Mutating an antibody Fv against a carboxypeptidase regulatory-like protein from Ramlibacter

The surface covered by this antibody Fv ran across several strands, the loops beside them and one side of a helix. The target was a carboxypeptidase regulatory-like domain-containing protein from Ramlibacter, possibly just one domain of it. None of these binders was made or tested, so all structures and binding effects are predictions.

Target sequence: MMKQYLILAVLCQAAALACAQSAPAARGDASAAKFVCGGVGQDEQEKFKHDAASHNALVTFATPGGAYVAGVDVKVSDSGGKLLTQGRCEGPLMLLDVPGSGRFRIDAAYGGQQQGKDVQLGGSTPARISFVWNAR

Starting Fv: VH: EVQLVESGGGLVQPDGSLRLSCAVSGYDSDGTDILNWIRQTPGKGLEWVASVILYEYIIYNPSVKGRITISRDGSKNTFYLQMNSLRAEDTAVYYCAKGSSLFGGNYIDVWGQGTLVTVSS VL: DIQLTQSPSSLSASVGDRVTITCRASKSTSDDSDGGLNWYQQKPGRAPKLLIYAASKLQSGVPSRFSGSGSGTHFTLTISSLQPEDFATYYCQQSGDYTRTFGQGTKVEIK

The predicted pose of the binder on its target:
């Protein structure tokens, strides 16, 4: 029974599952960060804004004029710099969950320009985070 | 429903200063992505002045940059328009207005009733 | 900066008339056909009210006699059967970049 748990943990790391990627987890937490992107269209934008209450953060990607952008490359890291999750966000809105609570770093790249923000996540209210780039 | 109420208008001398307020209320007030200041004169019609994007990014019409600044009460849904070095052409009704975002475009769907600023000697 | 010119500047019409107002942009307002062009109605002493957004989409609560069309640099607002409450000034507004520009307005008056 205990040996089968170890095999599953290794297979999760080898299978690149979002919740169990590479590092051993005290609570399964270091590799349990997840995000989902969307908000293409007004109805989906309203759904994401509503759903933010059940997530650790709502992240928004926009231009200085307030128009939404998509195709943002995202990395989320813990306070020690360990990469927890990454991917391309195909919509302007991102719902993010992190393991536990604490300080995290979100790096976002659009149009060859990278920005990073250190944020406190995992509290009782969702964080609202924005990244704004000049549209080129 | 979202409501916007402007205040602080009045008569001011040229080169004077005035601070306008916009109080935002309603069930959707925390979800307002874009707050705009727009002014209207009989001669120039409607003119965009400034916006706050996503509660933190501020953009100004170049024609007013350096004389007009926008700010926000951090814990309150109140936005301010600080106007300095006022000129006769700044005489207008000033509106605050809620915008919404789309890919490639924005629209303004809720307007306050406006506050009059008159710049005269 | 994108400049918007409305035509006509004013018109006189009767209740029941079909009214068409045009808005011409100095540059294309977006890369797609329904860009960021919006239409507003304003009555004297009142704030503007959104009618049409994204060139052709009707705002909630706006009567279906209002319609918008166009793309690129040419846009129209149509009122299919003018009602007494439609006598007002109409403005177009571009929203295809982070600056905003309004047309000079079209006043619709009782004939």
């Amino acid at each position: 029974m205990m040996k089968q748990y170890l095999i599953l943990a290794v297979l999760c790391q080898a299978a690149a599952l979002a919740c169990a990627q590479s590092a051993p987890a005290a609570r399964g937490d270091a590799s349990a960060a997840k995000f989902v992107c969307g908000g293409v269209g007004q109805d989906e934008q309203e759904k994401f804004k509503h759903d933010a209450a059940s997530h650790n953060a709502l992240v928004t990607f926009a231009t200085p004029g307030g128009a939404y952008v998509a195709g943002v490359d995202v990395k989320v890291s813990d306070s020690g710099g360990k990469l927890l999750t990454q991917g391309r966000c195909e919509g302007p809105l991102m719902l993010l969950d992190v393991p536990g609570s604490g300080r995290f770093r979100i790096d976002a790249a659009y149009g060859g320009q990278q920005q990073g923000k250190d944020v406190q996540l995992g509290g009782s209210t969702p964080a609202r985070i924005s990244f704004v780039w000049n549209a080129r | 429903e979202v409501q916007l109420v402007e205040s602080g208008g009045g008569l001011v001398q040229p080169d004077g200063s005035l601070r306008l307020s916009c109080a935002v209320s309603g069930y959707d007030s925390d979800g307002t992505d874009i707050l705009n200041w727009i002014r209207q004169t009989p001669g120039k019609g409607l003119e965009w002045v400034a916006s706050v994007i996503l509660y933190e990014y501020i953009i100004y019409n170049p024609s007013v940059k350096g004389r007009i600044t926008i700010s926000r009460d951090g814990s309150k849904n109140t936005f301010y328009l600080q106007m300095n070095s006022l000129r006769a052409e700044d005489t207008a009704v000033y509106y605050c207005a809620k915008g919404s975002s789309l890919f490639g475009g924005n629209y303004i769907d809720v307007w306050g009733q406006g506050t009059l600023v008159t710049v005269s000697s | 900066d994108i400049q918007l010119t409305q035509s006509p500047s004013s018109l006189s019409a009767s209740v029941g008339d079909r009214v068409t107002i045009t808005c011409r942009a100095s540059k294309s307002t977006s890369d797609d056909s329904d860009g960021g062009l919006n239409w507003y109605q304003q009555k004297p002493g009142r704030a503007p009210k959104l009618l049409i957004y994204a060139a052709s989409k009707l705002q909630s609560g706006v009567p279906s006699r209002f319609s918008g069309s166009g793309s690129g640099t040419h846009f129209t607002l149509t009122i299919s059967s003018l009602q007494p409450e439609d006598f007002a000034t109409y403005y177009c507004q571009q929203s295809g970049d982070y600056t905003r520009t309004f047309g000079q307005g079209t006043k619709v008056e009782i004939k």

H: and L: mark the antibody's heavy and light chains, and unprefixed residues belong to the target. Numbering runs sequentially along each chain. Each mutant was compared with the parent sequence, meaning the best design up to that point.

The model suggested that H:G31N with H:L54A raised affinity, and this mutant became the parent sequence. In CDR-H1, H:Gly31 had made no steady contact, whereas the asparagine lay against Lys49 and hydrogen-bonded to its backbone and to Arg128. In CDR-H2, H:Leu54 had rested on Thr60 and Ser130; alanine kept Thr60 and bonded to Ser130 through its own backbone. The pose also shifted, bringing H:Tyr55 onto Leu58 and Arg128. Neither mutation could be credited alone.

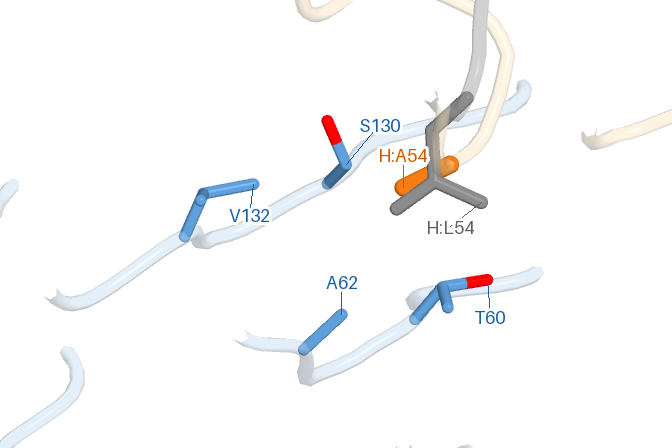
H:L54A near Thr60, Ala62, Ser130 and Val132, with the old side chain gray, the new one orange and target residues blue. Each close-up shows one of several predicted models, with close polar atoms joined by dashes; only those that persist from model to model count as bonds in the text.

For H:Y55D with H:S101R, predicted binding was far worse than for the parent sequence. No reliable pose emerged. Aspartate removed the ring lying on Leu58 and Arg128, while arginine replaced a small CDR-H3 serine that had bonded to the Gly66 backbone and touched Tyr68. Lost packing, crowding or both could have been responsible.

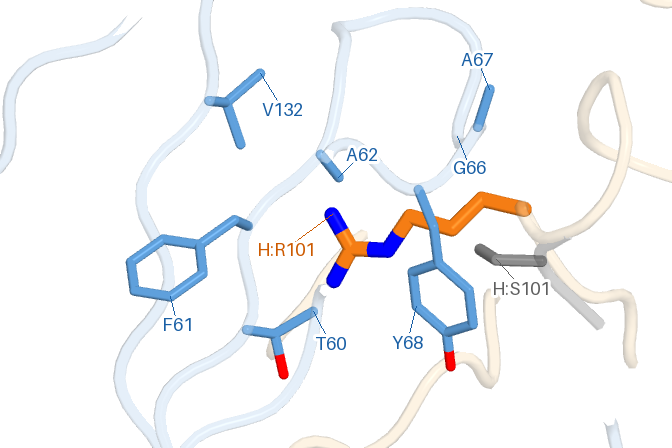
H:S101R laid onto the parent pose, near Ala62, Gly66, Ala67 and Tyr68.

Once L:D34S was made, the modelled interaction stayed about as it was. Neither side chain at this CDR-L1 position made steady contact with the target, which probably explained why the charge mattered so little. The mutation was not kept.

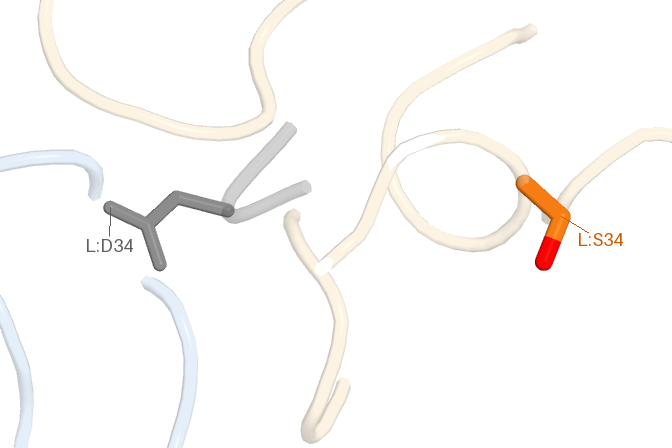
L:D34S with the parent laid onto the new pose, and no target residue close enough to draw.

Predicted engagement of the target fell sharply for H:Y55W with H:E56Y, and the complex could not be placed with confidence. H:Glu56 had formed a salt bridge with Lys117 and hydrogen bonds to Ser130. Tyrosine could not supply that negative charge, and tryptophan added bulk by Leu58 and Arg128, so either mutation might have done the damage.

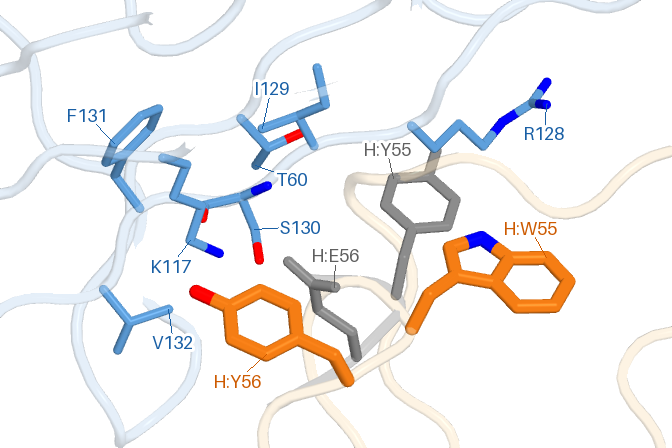
H:Y55W and H:E56Y laid onto the parent pose, near Thr60, Lys117, Arg128 and Ser130.

The model suggested that H:A54G lowered affinity, and it gave no dependable pose. Alanine had touched Thr60 and made a backbone hydrogen bond to Ser130. Glycine could in principle make the same bond, but losing the methyl group probably cost packing and loosened the loop.

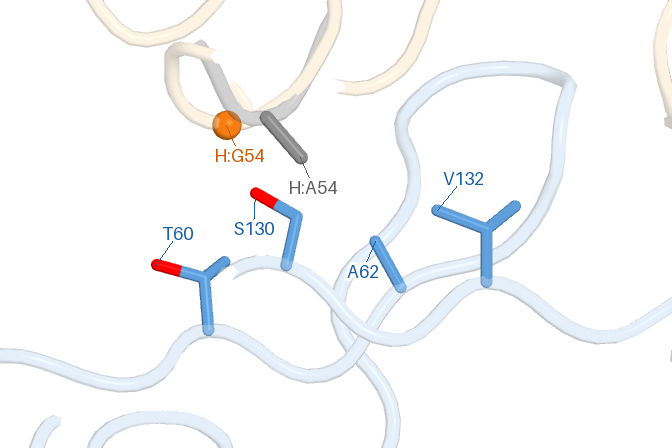
H:A54G beside Thr60, Ala62, Ser130 and Val132.

Against the parent sequence, H:I53T came out far worse in predicted binding, with no trustworthy pose. This CDR-H2 isoleucine had lain on Pro64 and Gly66. Threonine kept the branched shape but introduced a hydroxyl, likely a poor match for a spot that relied on nonpolar contact.

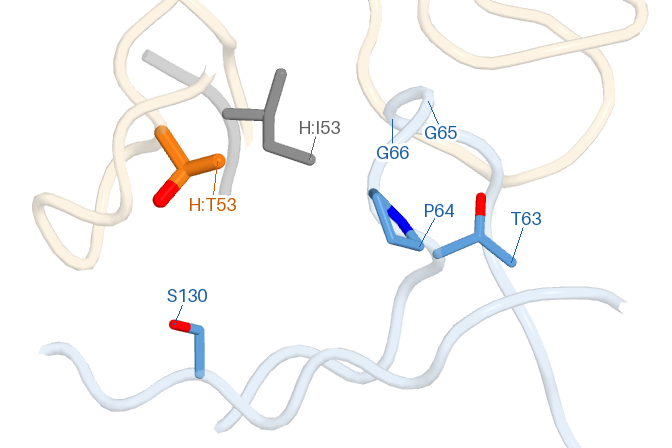
H:I53T laid onto the parent pose, near Thr63, Pro64, Gly65 and Gly66.

With H:F103V in place, the computed interaction strengthened, and the mutation was carried forward. The CDR-H3 phenylalanine had covered Tyr68, Val69, Ala70 and Pro92, of which valine kept only Pro92. However, H:Gly104 now formed a backbone-to-backbone hydrogen bond with Tyr68, the H:Ser101 backbone bonded to Gln45, and H:Asn106 settled on Gly66. The smaller side chain may have let the loop sit closer, outweighing the loss of the H:Tyr55 contact with Leu58 and the H:Glu56 bonds to Ser130.

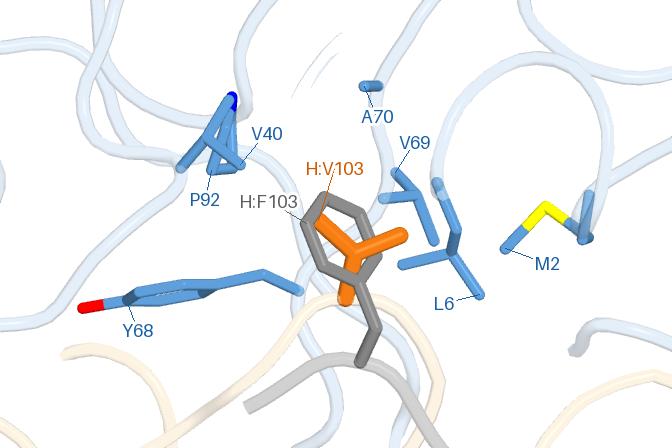
H:F103V near Val40, Tyr68, Val69, Ala70 and Pro92.

The H:D28I mutant was predicted to engage the target far more weakly, and its pose was uncertain. In CDR-H1, H:Asp28 had rested against His50 on the helix and hydrogen-bonded to it. An isoleucine side chain could not make that bond, which suggested that this edge needed a polar partner.

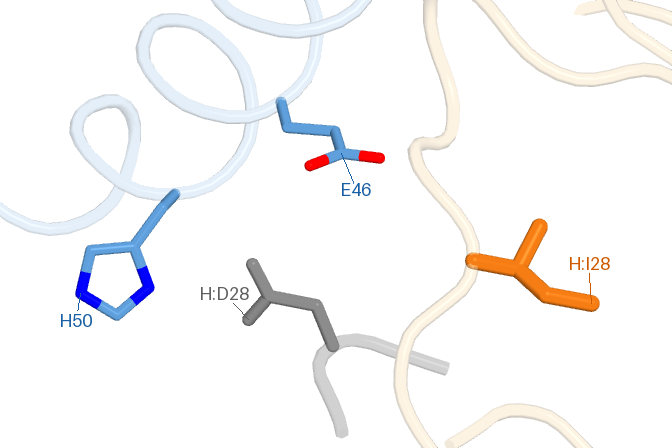
H:D28I laid onto the parent pose, beside Glu46 and His50.

According to the model, H:S101T with H:N106Q left affinity far lower than before. Threonine retained the serine's contacts with Gln45, Gly66 and Tyr68. H:Asn106 had bonded to the Gly65 backbone and lain on Gly66, but the longer glutamine only grazed them. That made glutamine the likelier culprit, though the mutations were not tried separately. Gains in CDR-H2, at Thr60 and Leu58 for example, did not compensate.

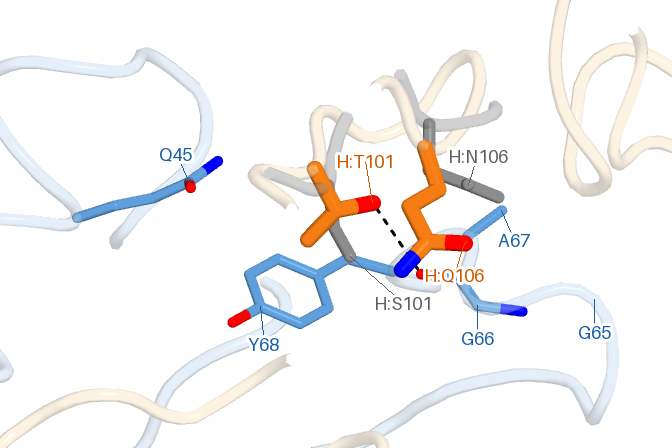
H:S101T and H:N106Q near Gln45, Gly65, Gly66, Ala67 and Tyr68.

H:I53V bettered the parent sequence in predicted binding and replaced it. By then the isoleucine touched only Gly66, whereas valine met both Gly65 and Gly66. Valine and threonine are nearly the same size, so their opposite outcomes, although in different parents, pointed to a preference for a compact, fully nonpolar group.

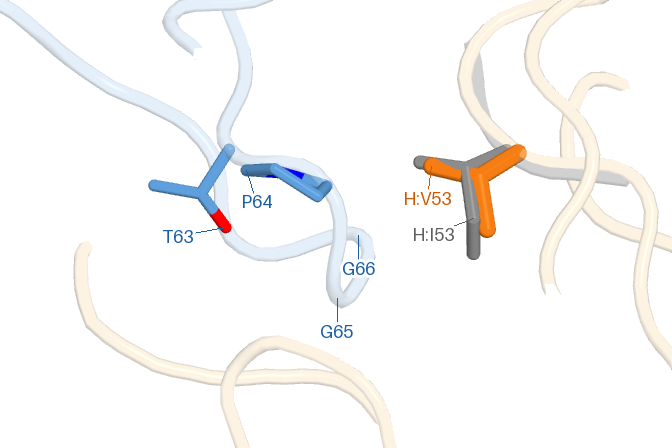
H:I53V beside Thr63, Pro64, Gly65 and Gly66.

Once H:G105V and L:D31F were made, the modelled interaction grew stronger, and both were kept. The CDR-H3 valine only brushed Ala67 and Tyr68, much as glycine had. In CDR-L1, an aspartate with no steady contact gave way to a ring resting on Ala135. CDR-H2 regained contacts with Thr60, Leu58 and the Ser130 backbone, while H:Ala54 lost its bond to Ser130 and H:Asn106 its bond to Gly65. The new nonpolar contact was a plausible contributor, but its effect was not isolated.

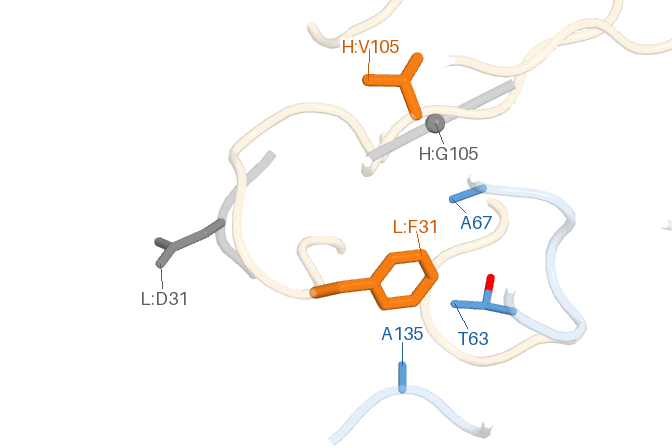
H:G105V and L:D31F with Thr63, Ala67 and Ala135.

Predicted engagement by the H:Y55F mutant was essentially unchanged, so the parent sequence stayed. Phenylalanine lay on Leu58 and Arg128 as tyrosine had, and also touched Lys49. The hydroxyl therefore seemed dispensable.

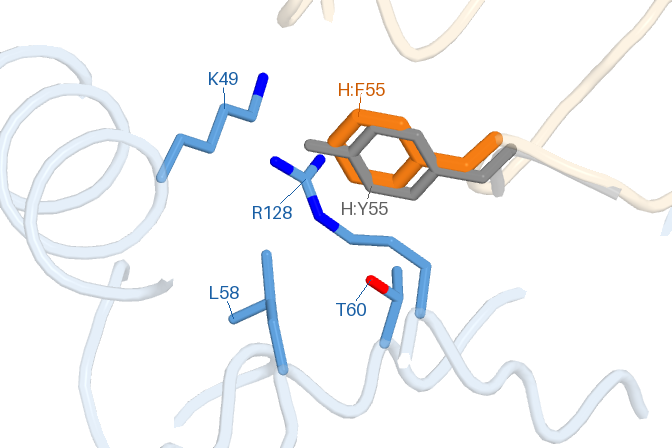
H:Y55F among Lys49, Leu58, Thr60 and Arg128.

The model put affinity for L:D32E with L:G96Y about where it had been, and neither was adopted. These CDR-L1 and CDR-L3 positions had lacked steady contacts. The glutamate only skimmed Tyr110 and the tyrosine Arg136, apparently too lightly to matter.

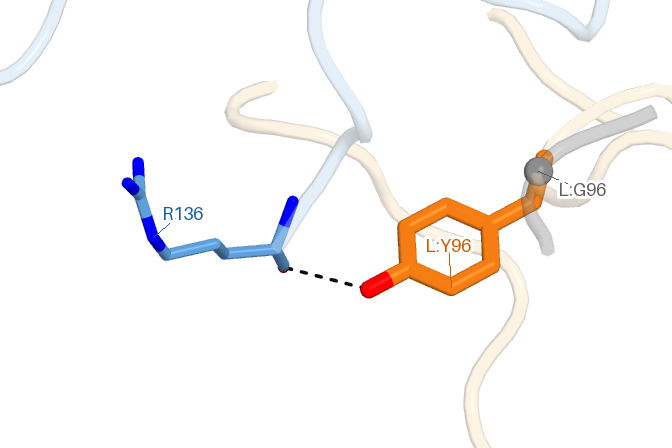
L:G96Y near Arg136.

L:D97G was roughly equivalent to the parent sequence in predicted binding and was not retained. The CDR-L3 aspartate had held no steady contact, and glycine scarcely reached Gly65. Neighbouring L:Tyr98 gained a contact with Asn134, without evident benefit.

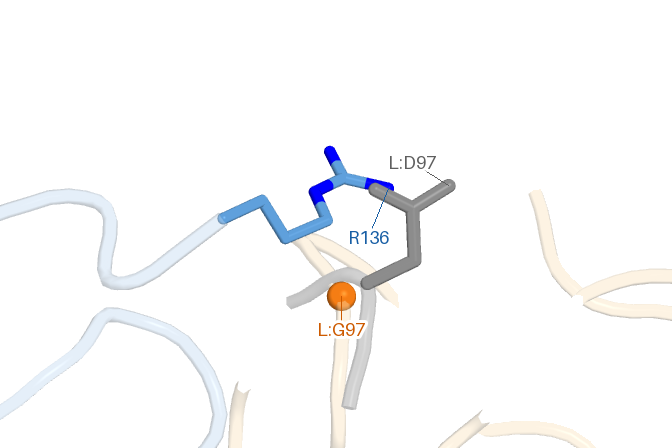
L:D97G near Arg136.

After H:I34V and H:S100Y, the computed interaction remained about the same, leaving the parent sequence in place. Valine gave up a faint CDR-H1 contact with Gly66, while tyrosine reached Gln42 from a CDR-H3 position that had made no steady contact. H:Tyr107 lost its hydrogen bond to Gln42 and H:Tyr55 left Leu58, but framework residue H:Lys76 no longer sat near the like-charged Arg128. The gains and losses may have cancelled.

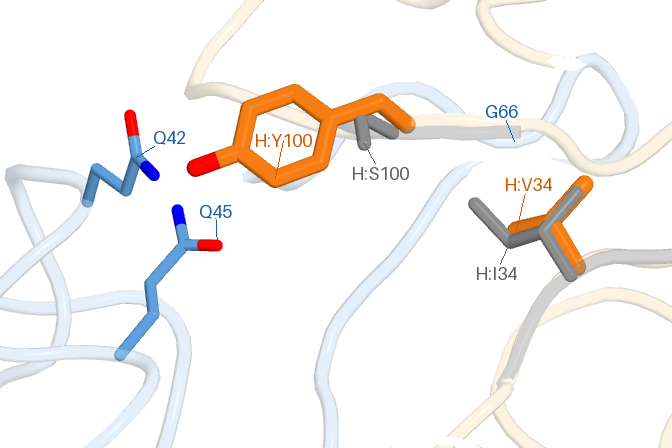
H:S100Y and H:I34V with Gln42, Gln45 and Gly66.

The best design overall carried H:G31N, H:I53V, H:L54A, H:F103V, H:G105V and L:D31F. It was predicted to bind far better than the starting Fv, with a confidently modelled interface.

Final Fv: VH: EVQLVESGGGLVQPDGSLRLSCAVSGYDSDNTDILNWIRQTPGKGLEWVASVVAYEYIIYNPSVKGRITISRDGSKNTFYLQMNSLRAEDTAVYYCAKGSSLVGVNYIDVWGQGTLVTVSS VL: DIQLTQSPSSLSASVGDRVTITCRASKSTSFDSDGGLNWYQQKPGRAPKLLIYAASKLQSGVPSRFSGSGSGTHFTLTISSLQPEDFATYYCQQSGDYTRTFGQGTKVEIK

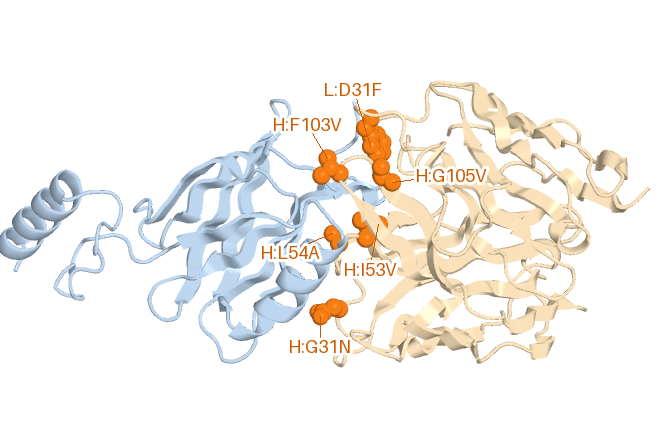
The final complex, with the target pale blue, the binder pale orange and side chains that differ from the start as orange spheres.

The predictions favored a binder that lay close against the target from Pro64 to Tyr68, largely through compact side chains and backbone hydrogen bonds. That meant nonpolar H:Val53 at Gly66, H:Ala54 at Thr60, H:Val103 at Ala70 and Pro92, and short, polar H:Ser101 and H:Asn106 beside the glycines. Around this centre, they favored polar partners: H:Asp28 for His50, H:Asn31 for Lys49 and Arg128, and salt bridges from H:Asp33 to Lys49 and H:Glu56 to Lys117, though H:Asp33 was never varied. Either tyrosine or phenylalanine suited H:55, over Leu58 and Arg128. The light chain reached Ala135 through L:Phe31 and Gly65 through L:Arg100, while its other tested positions made little difference.

The predictions argued against threonine at H:53, glycine at H:54 and isoleucine at H:28. With less certainty, since these came in pairs, they also disfavored larger residues at H:101 and H:106, aspartate or tryptophan at H:55, and giving up the charge at H:56.